Substitutions in a minibinder against a MobB domain-containing protein

The target is a molybdopterin-guanine dinucleotide biosynthesis protein B (MobB) domain-containing protein from Bacillaceae.

Target sequence: MAMVRPFVFQVVGYQNSGKTTLSERLIRLLTKEGLKVAAIKHHGHGGKPAVPEGKDSTRHMDAGAIASLVEGDGSLIMHAEQESWELHQQVSLLAELDPDIILIEGHKRAGYPKFVLVRNQGDEELPNQLEQVMAVLYWEAAPQNLHDVPVFPIKSHSMLDELFQIILKKMHR

Starting binder sequence: HEPTMTEEFKSLLRLLLEFLEESRGPDDPAFQAVRAEFLAFVDAPDFDNFNKAEAFLIYGSDDGSLIVTAGRRPQ

A model of the two together, with the target as the first chain:
């Protein structure tokens, strides 16, 4: 019996909801547990995404290349430009690496299973507008109008372990 | 015969080139230059250094940039 890989899930919320911090904590936890994790991050606010370092790939693209590949000391950076990169293209590219998990930071309107971050009362309707919500994480007050969806305070010491168990259950581990 | 990281990366690279070809056309000079560069890179004698890369990040933006980074799995 072939297992379906990867398990693809999202971490979503409005700007400054803690998406990046939660995604990093989840990646560290999942990697510590021996899972191969690939991640997608959407940069939708201002300018081009920052390259991790001032790499030669940036110089290649500035010179007019439509794609660049630079390698050094066990690290690799590929940079490619076209009019748009649809989410399914990004998932397909990472799937070629045979990961156990693809974590998507953002793209809240996509149809993958997702954790939703709620900053305050202004965000409380967001989980009801989205598909396949696995759990809701809140900073201030628990949304009271959610049905059959686990809800955790983001600052709870058990929150991350609870999310891990939800992920494992979805993977059928 | 499980794929090595080298073979997995070659598969990713081929798919990336397919997407770029769709966008630019097979005869586009910029695409042809990138295709030649990427294939030469994979054939380089020191390419096997990538078979230890286990963590990947794609960073996409609304302006059409895609950055893929690879490195060793965090310890």
């Amino acid at each position: 019996m072939a297992m379906v890989r990867p398990f693809v899930f999202q971490v979503v919320g409005y700007q400054n909801s803690g998406k990046t911090t939660l995604s990093e904590r989840l990646i560290r936890l999942l990697t510590k547990e021996g899972l191969k994790v690939a991640a997608i991050k959407h940069h939708g606010h201002g300018g081009k995404p920052a390259v991790p370092e001032g790499k030669d790939s940036t110089r290649h693209m500035d010179a007019g290349a439509i794609a660049s590949l630079v390698e050094g000391d066990g690290s690799l950076i590929m940079h490619a430009e076209q009019e748009s990169w649809e989410l399914h293209q990004q998932v397909s590219l990472l799937a070629e690496l045979d990961p156990d998990i693809i974590l998507i930071e953002g793209h809240k309107r996509a149809g993958y299973p997702k954790f939703v971050l709620v900053r305050n009362q202004g965000d409380e309707e967001l989980p009801n507008q989205l598909e396949q919500v696995m759990a809701v994480l809140y900073w201030e007050a628990a949304p009271q109008n959610l049905h059959d969806v686990p809800v955790f305070p983001i600052k709870s010491h058990s929150m991350l372990d609870e999310l891990f168990q939800i992920i494992l259950k979805k993977m059928h581990r | 015969h499980e794929p090595t990281m080298t073979e997995e990366f070659k598969s990713l690279l081929r798919l990336l080139l397919e997407f770029l070809e769709e966008s630019r056309g097979p005869d586009d000079p910029a695409f042809q230059a990138v295709r030649a560069e990427f294939l030469a890179f994979v054939d380089a004698p020191d390419f096997d250094n990538f078979n230890k890369a286990e963590a990947f990040l794609i960073y996409g933006s609304d302006d059409g940039s895609l950055i893929v980074t690879a490195g060793r799995r965090p310890q």

Every structure and binding outcome described here is computed rather than measured.

The first trial makes R24Y in the starting design, and this binder is predicted to outbind it. Arg24, in the binder's first helix, touches only target Ile66. Tyr24 keeps that contact, reaches target Glu81 and Gln82, and hydrogen-bonds to the Glu81 backbone. A broad ring with a polar tip seems to suit this partly nonpolar patch. The variant becomes the parent, the best design so far and the one on which new trials are built.

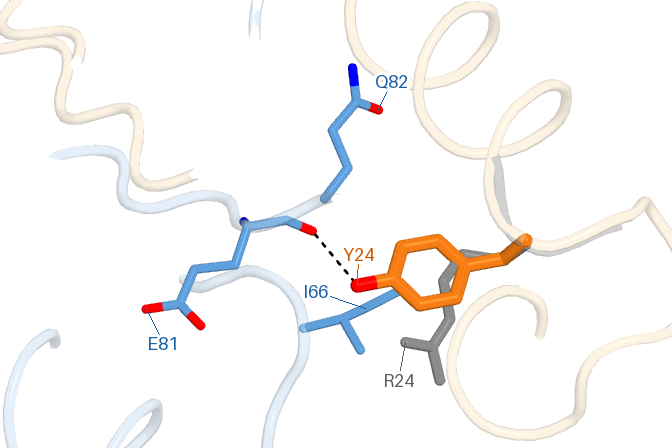
R24Y beside target Ile66, Glu81 and Gln82, with the old side chain in gray, the new one in orange and target residues in blue. These views use one predicted model apiece and draw its polar contacts as dashes; the discussion ignores those that don't recur across predictions.

Against the target, F9Y/L16D makes for a far worse predicted binder. In the parent's first helix, Phe9 meets target Leu76 and Met78, while Leu16 meets target Trp85 and Leu93. The variant cannot be placed reliably, so its contacts are unknown. Burying a charged aspartate among nonpolar groups is a plausible cause, but the added hydroxyl at binder position 9 may also matter. Neither substitution is kept.

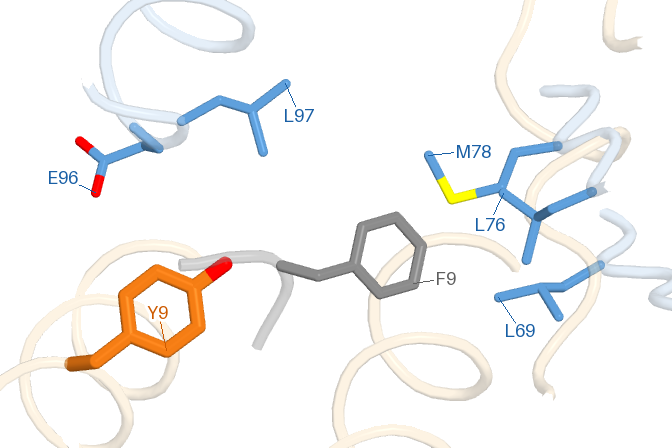
F9Y overlaid on the parent's pose, with target Leu69, Leu76, Met78, Glu96 and Leu97.

The E8R variant's modelled binding outperforms the parent's. Glu8, in the binder's first helix, rests against target Leu97 but brings its negative charge close to target Asp98. Arg8 retains the nonpolar contact and forms a salt bridge with that aspartate. Turning repulsion into attraction apparently outweighs the arginine's proximity to the positive target Lys36. E8R is carried forward.

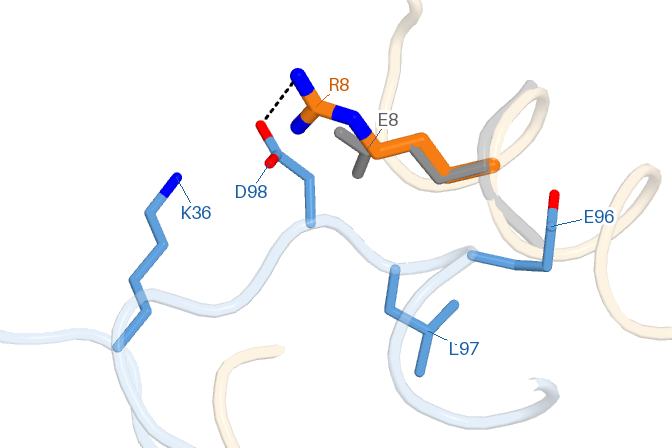
E8R with target Lys36, Glu96, Leu97 and Asp98.

If G60E/I67V is introduced, the prediction for binding is essentially no change. Gly60, in the binder's first strand, makes backbone hydrogen bonds with target Lys41 and His43. Glu60 preserves these, adds hydrogen bonds to target His42 and His107, and touches target Gln90. In the binder's second strand, Val67 keeps the isoleucine's contacts with target Val51 and His79 but loses Pro49. The two effects may cancel, or both may be small. The parent stays.

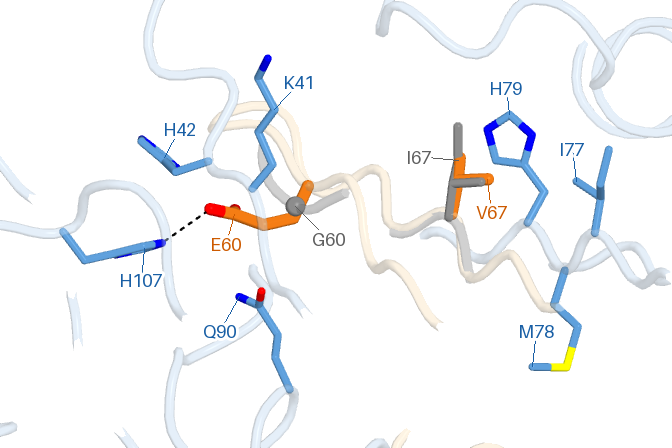
G60E/I67V with target Lys41, His42, Ile77, Met78, His79, Gln90 and His107.

Given F19A, binding is expected to diminish. Phe19 extends from the binder's first helix across target Trp85, Gln89 and Leu93, whereas alanine reaches only the tryptophan. A methyl group probably covers too little of this largely nonpolar surface, and the substitution is dropped.

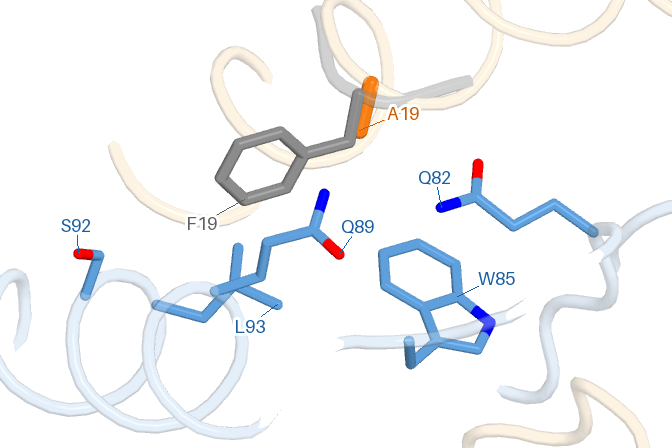
F19A with target Gln82, Trp85, Gln89, Ser92 and Leu93.

The binder is next altered by L16K/Y59E, and its predicted grip on the target is greatly loosened. Binder Leu16 normally sits among target Met78, Ala80, Trp85 and Leu93, and binder Tyr59, in the first strand, lies against target Lys41 and Pro49. No dependable bound arrangement emerges for the variant. A lysine would be costly to bury in the leucine's hydrophobic site, although this trial alone cannot separate the substitutions. The pair is set aside.

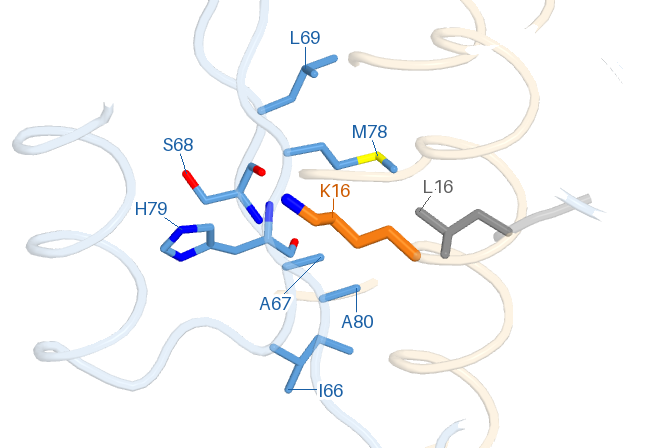
L16K overlaid on the parent's pose, with target Ile66, Ala67, Ser68, Leu69, Met78, His79 and Ala80.

The binder with G60Q roughly matches the parent in predicted binding. Gln60 maintains the glycine's backbone pairing with target Lys41 and His43 and adds contacts with target Trp85 and Gln90. There is evidently room for a side chain, but the useful interaction here seems to belong to the main chain. Glycine is retained.

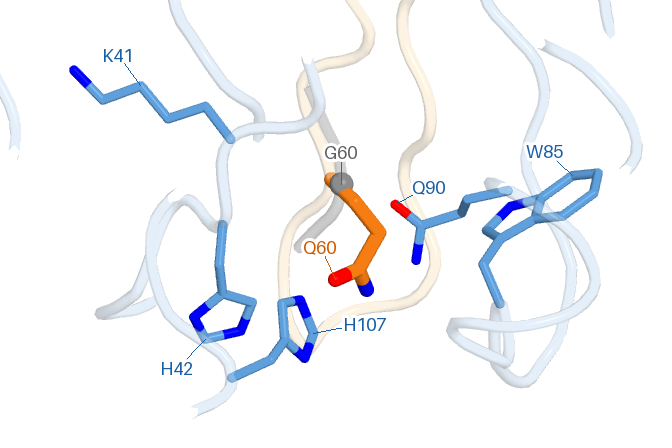
G60Q with target Lys41, His42, Trp85, Gln90 and His107.

L12I makes for a worse binder in the predictions. At this first-helix position, leucine and isoleucine both touch target Leu93, Glu96 and Leu97, though nearby binder Leu15 loses its contact with target Glu96. The contacts therefore explain little. Isoleucine branches closer to the backbone and is less favorable in helices, so shape may matter even when size and hydrophobicity are conserved. The binder keeps Leu12.

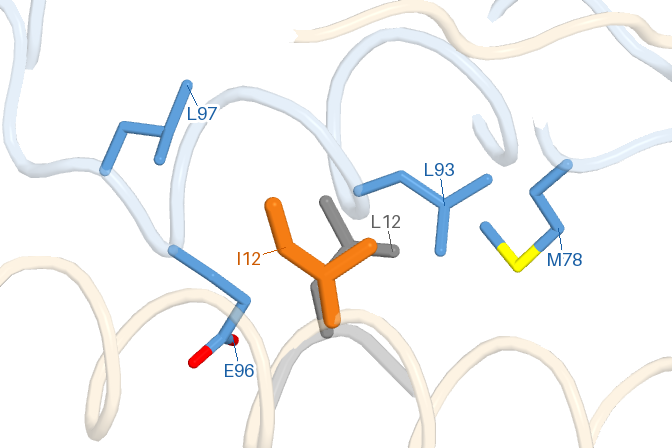
L12I with target Met78, Leu93, Glu96 and Leu97.

With Y59E alone, computed binding surpasses the parent's. Binder Tyr59 leans on target Lys41 and Pro49; Glu59 gives up the lysine contact, keeps the proline and hydrogen-bonds to target His43. Binder Asp63 also gains a salt bridge with target Lys48. An acidic group plausibly suits this region of histidines and lysines, and Y59E is carried forward. Because L16K/Y59E was made on the same parent, its large predicted loss now points to L16K.

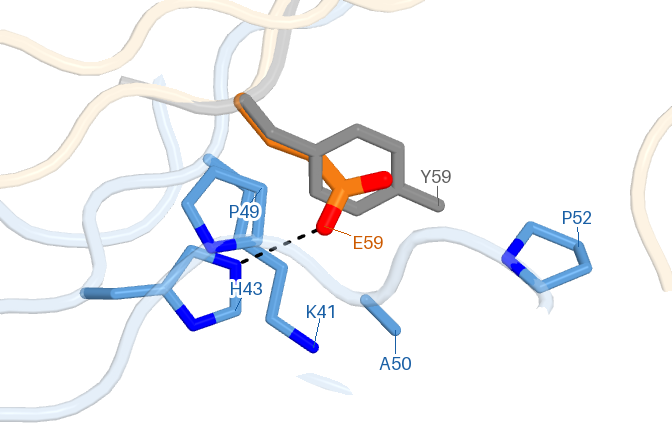
Y59E with target Lys41, His43, Pro49, Ala50 and Pro52.

If F38W is introduced, the computed verdict is little or no change. Phe38, in the binder's second helix, covers target Ala67, Ser68, Leu69 and Met78, and tryptophan covers the same residues. The larger ring appears to fit without finding anything more to hold, so the parent is unchanged.

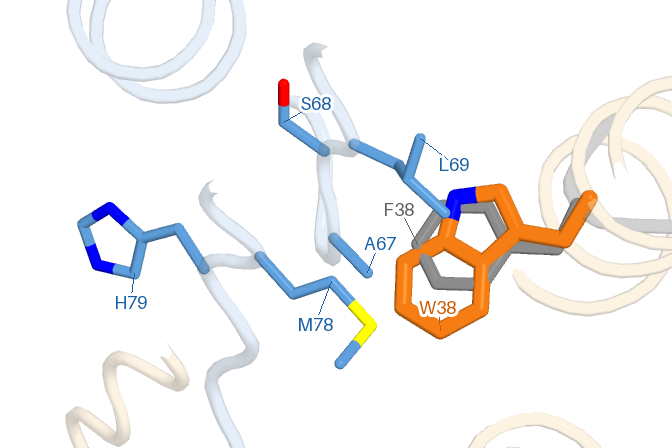
F38W with target Ala67, Ser68, Leu69, Met78 and His79.

Given F38Y, weaker binding is expected. Binder Tyr38 gains a hydrogen bond to the backbone of target Ser68 and still touches target Leu69 and Met78, but loses the phenylalanine's contact with target Ala67. Since tryptophan is tolerated, bulk alone is an unlikely cause. The hydroxyl may shift the ring, or cost more to remove from water than its new bond repays. Phenylalanine stays.

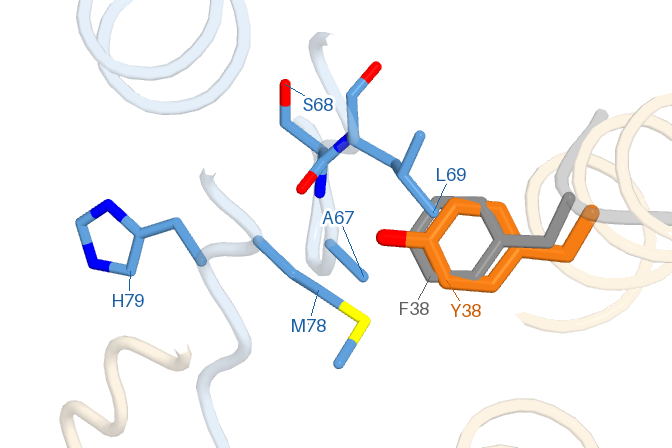
F38Y with target Ala67, Ser68, Leu69, Met78 and His79.

The next trial alters the binder by F9V/A70I, and its modelled grip is greatly tightened. Binder Phe9 contacts target Leu76 and Leu97, which the smaller Val9 only grazes. In the binder's second strand, Ile70 makes the same backbone hydrogen bond to target Leu76 as alanine does. Elsewhere, binder Met5 gains contact with target Lys36, and binder Leu16 with target Ala80.

These modest shifts do not explain so large an effect. Isoleucine favors strand structure, and removing the ring may let the helix settle differently, but neither substitution is tested alone. Both pass into the new parent.

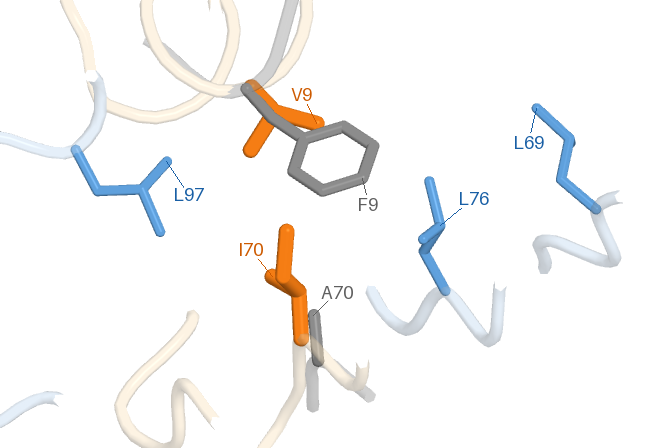
F9V/A70I with target Leu69, Leu76 and Leu97.

The binder with F31D/F56I is predicted to underperform the parent by a wide margin. Position 31, in the binder's second helix, hardly reaches target Ile66 as either residue. In the first strand, binder Ile56 preserves the phenylalanine's backbone bond to target Ala39 and its contacts with target Ala38 and Leu97, but loses Lys36. Reduced coverage there could contribute, as could an aspartate disturbing the binder's own fold. The cause remains unresolved, and both phenylalanines are retained.

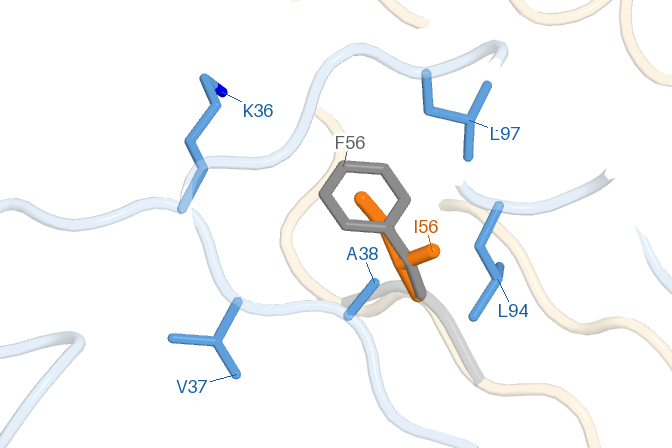
F56I with target Lys36, Val37, Ala38, Leu94 and Leu97.

Against the target, L12R/D62T yields a much poorer predicted binder. The parent's Leu12 nestles against target Leu93 and Leu97, and its Asp62, in the loop between the strands, hydrogen-bonds to target His42. The variant's placement is too uncertain to assign contacts. A charge at the leucine's site would fit the sensitivity seen with L12I, but a change to the loop's hydrogen bond may contribute too. Neither is adopted.

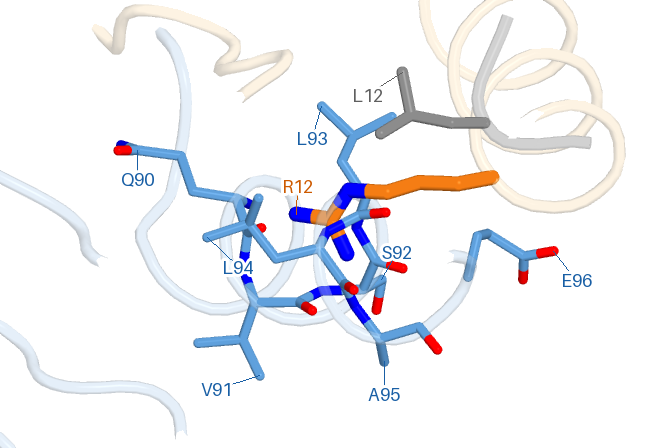
L12R overlaid on the parent's pose, with target Gln90, Val91, Ser92, Leu93, Leu94, Ala95 and Glu96.

The E37H variant's predicted binding parallels the parent's. Glu37, in the binder's second helix, only brushes target His60, while His37 rests against target Met61. Neighboring binder Phe38 also gains that methionine but loses target Ser68 and Leu69. The helix seems to trade contacts for others of similar value, and the parent stays.

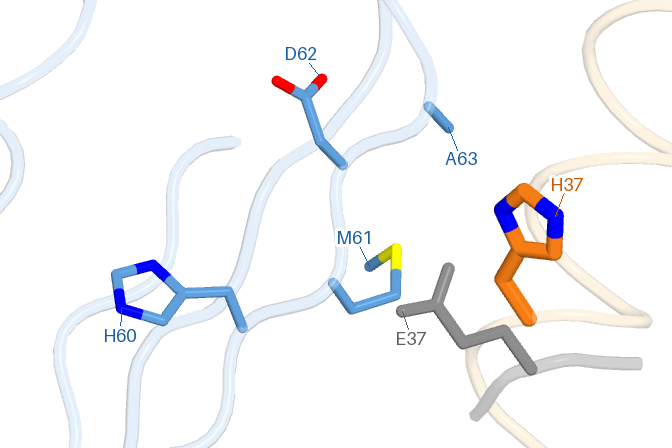
E37H with target His60, Met61, Asp62 and Ala63.

If L16M is introduced, no appreciable change in binding is predicted. Binder Met16 occupies the leucine's site among target Met78, Ala80, Trp85 and Leu93. Set beside the variants carrying aspartate or lysine here, this suggests that the site needs nonpolar bulk but allows some freedom of shape. Leucine is kept.

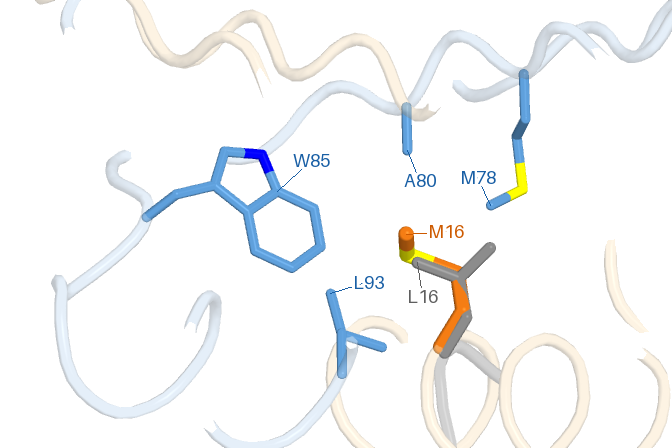
L16M with target Met78, Ala80, Trp85 and Leu93.

Given A30S, binding is expected to be practically unaltered. Alanine and serine at this position in the binder's second helix both make only glancing contact with target Ile66. A small polar addition at the rim probably has little to gain or disturb, and it is not carried forward.

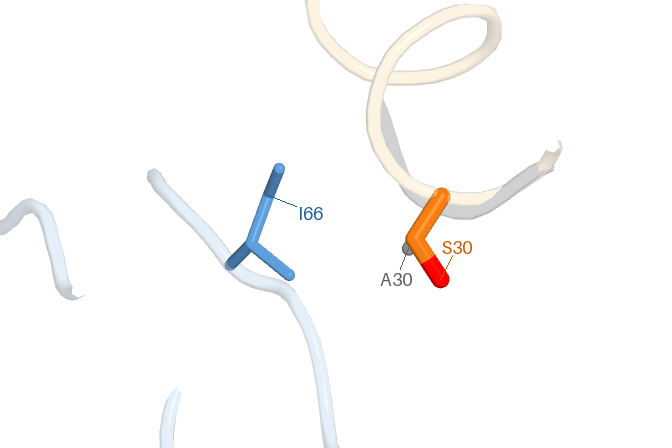
A30S with target Ile66.

When the binder is altered by F19L/D48P, its predicted grip stays about as it was. Binder Leu19 reaches target Trp85, Gln89 and Leu93, as phenylalanine does and alanine does not. In the binder's loop, Asp48 hydrogen-bonds with target Glu71, Asp73 and Gly74 but sits near the negative charge of that glutamate. Pro48 loses both the bonds and the repulsion, and simply touches target Glu71. Gains and losses may offset each other, within the loop or between the two sites. The parent is retained.

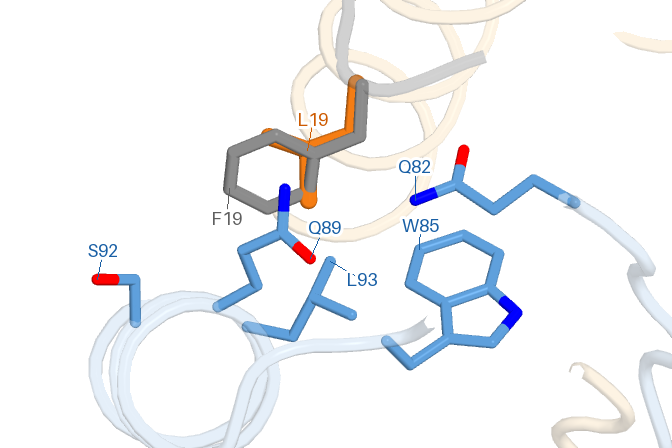
F19L with target Gln82, Trp85, Gln89, Ser92 and Leu93.

The best design overall carries E8R/F9V/R24Y/Y59E/A70I. It is predicted to bind far better than the starting design, and its interface is modelled with confidence.

Final binder sequence: HEPTMTERVKSLLRLLLEFLEESYGPDDPAFQAVRAEFLAFVDAPDFDNFNKAEAFLIEGSDDGSLIVTIGRRPQ

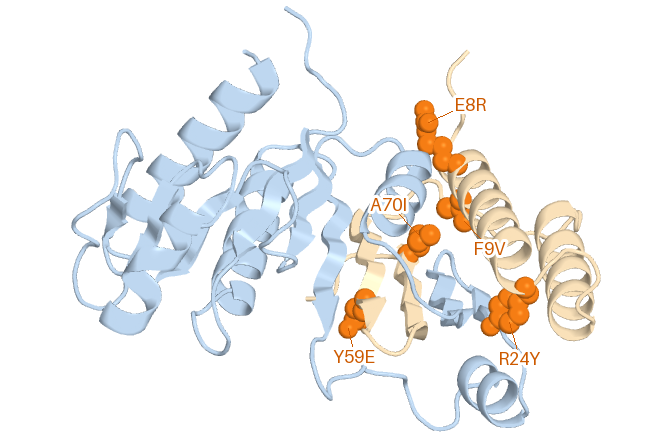
The whole final complex, with the target in pale blue, the binder in pale orange and side chains that differ from the start as orange spheres.

The predictions favor a binder that combines backbone pairing with hydrophobic coverage. Binder residues 56, 58 and 60 pair with target Ala39, Lys41 and His43, while binder residues 64, 66, 68 and 70 pair with target Gln82, Ala80, Met78 and Leu76. The first helix covers the nonpolar surface formed by target Met78, Trp85, Leu93 and Leu97. There, binder position 12 prefers leucine to isoleucine, position 16 takes leucine or methionine, and position 19 needs a sizeable nonpolar group, with leucine tolerated at least alongside D48P. Binder position 38 accepts phenylalanine or tryptophan. Binder Val9 and Ile70 are strongly favored as a pair, and Phe31 and Phe56 are best preserved until tested separately.

Around this core, the predictions favor polar groups matched to their neighbors: binder Arg8 beside target Asp98, binder Tyr24 at the backbone of target Glu81, and binder Glu59 beside target His43. The changes tried at binder positions 30, 37 and 60 offer no clear predicted gain, even where they add contacts. The things to avoid in the binder are charge at position 16 and probably 12, a side chain as small as alanine at 19, and tyrosine at 38.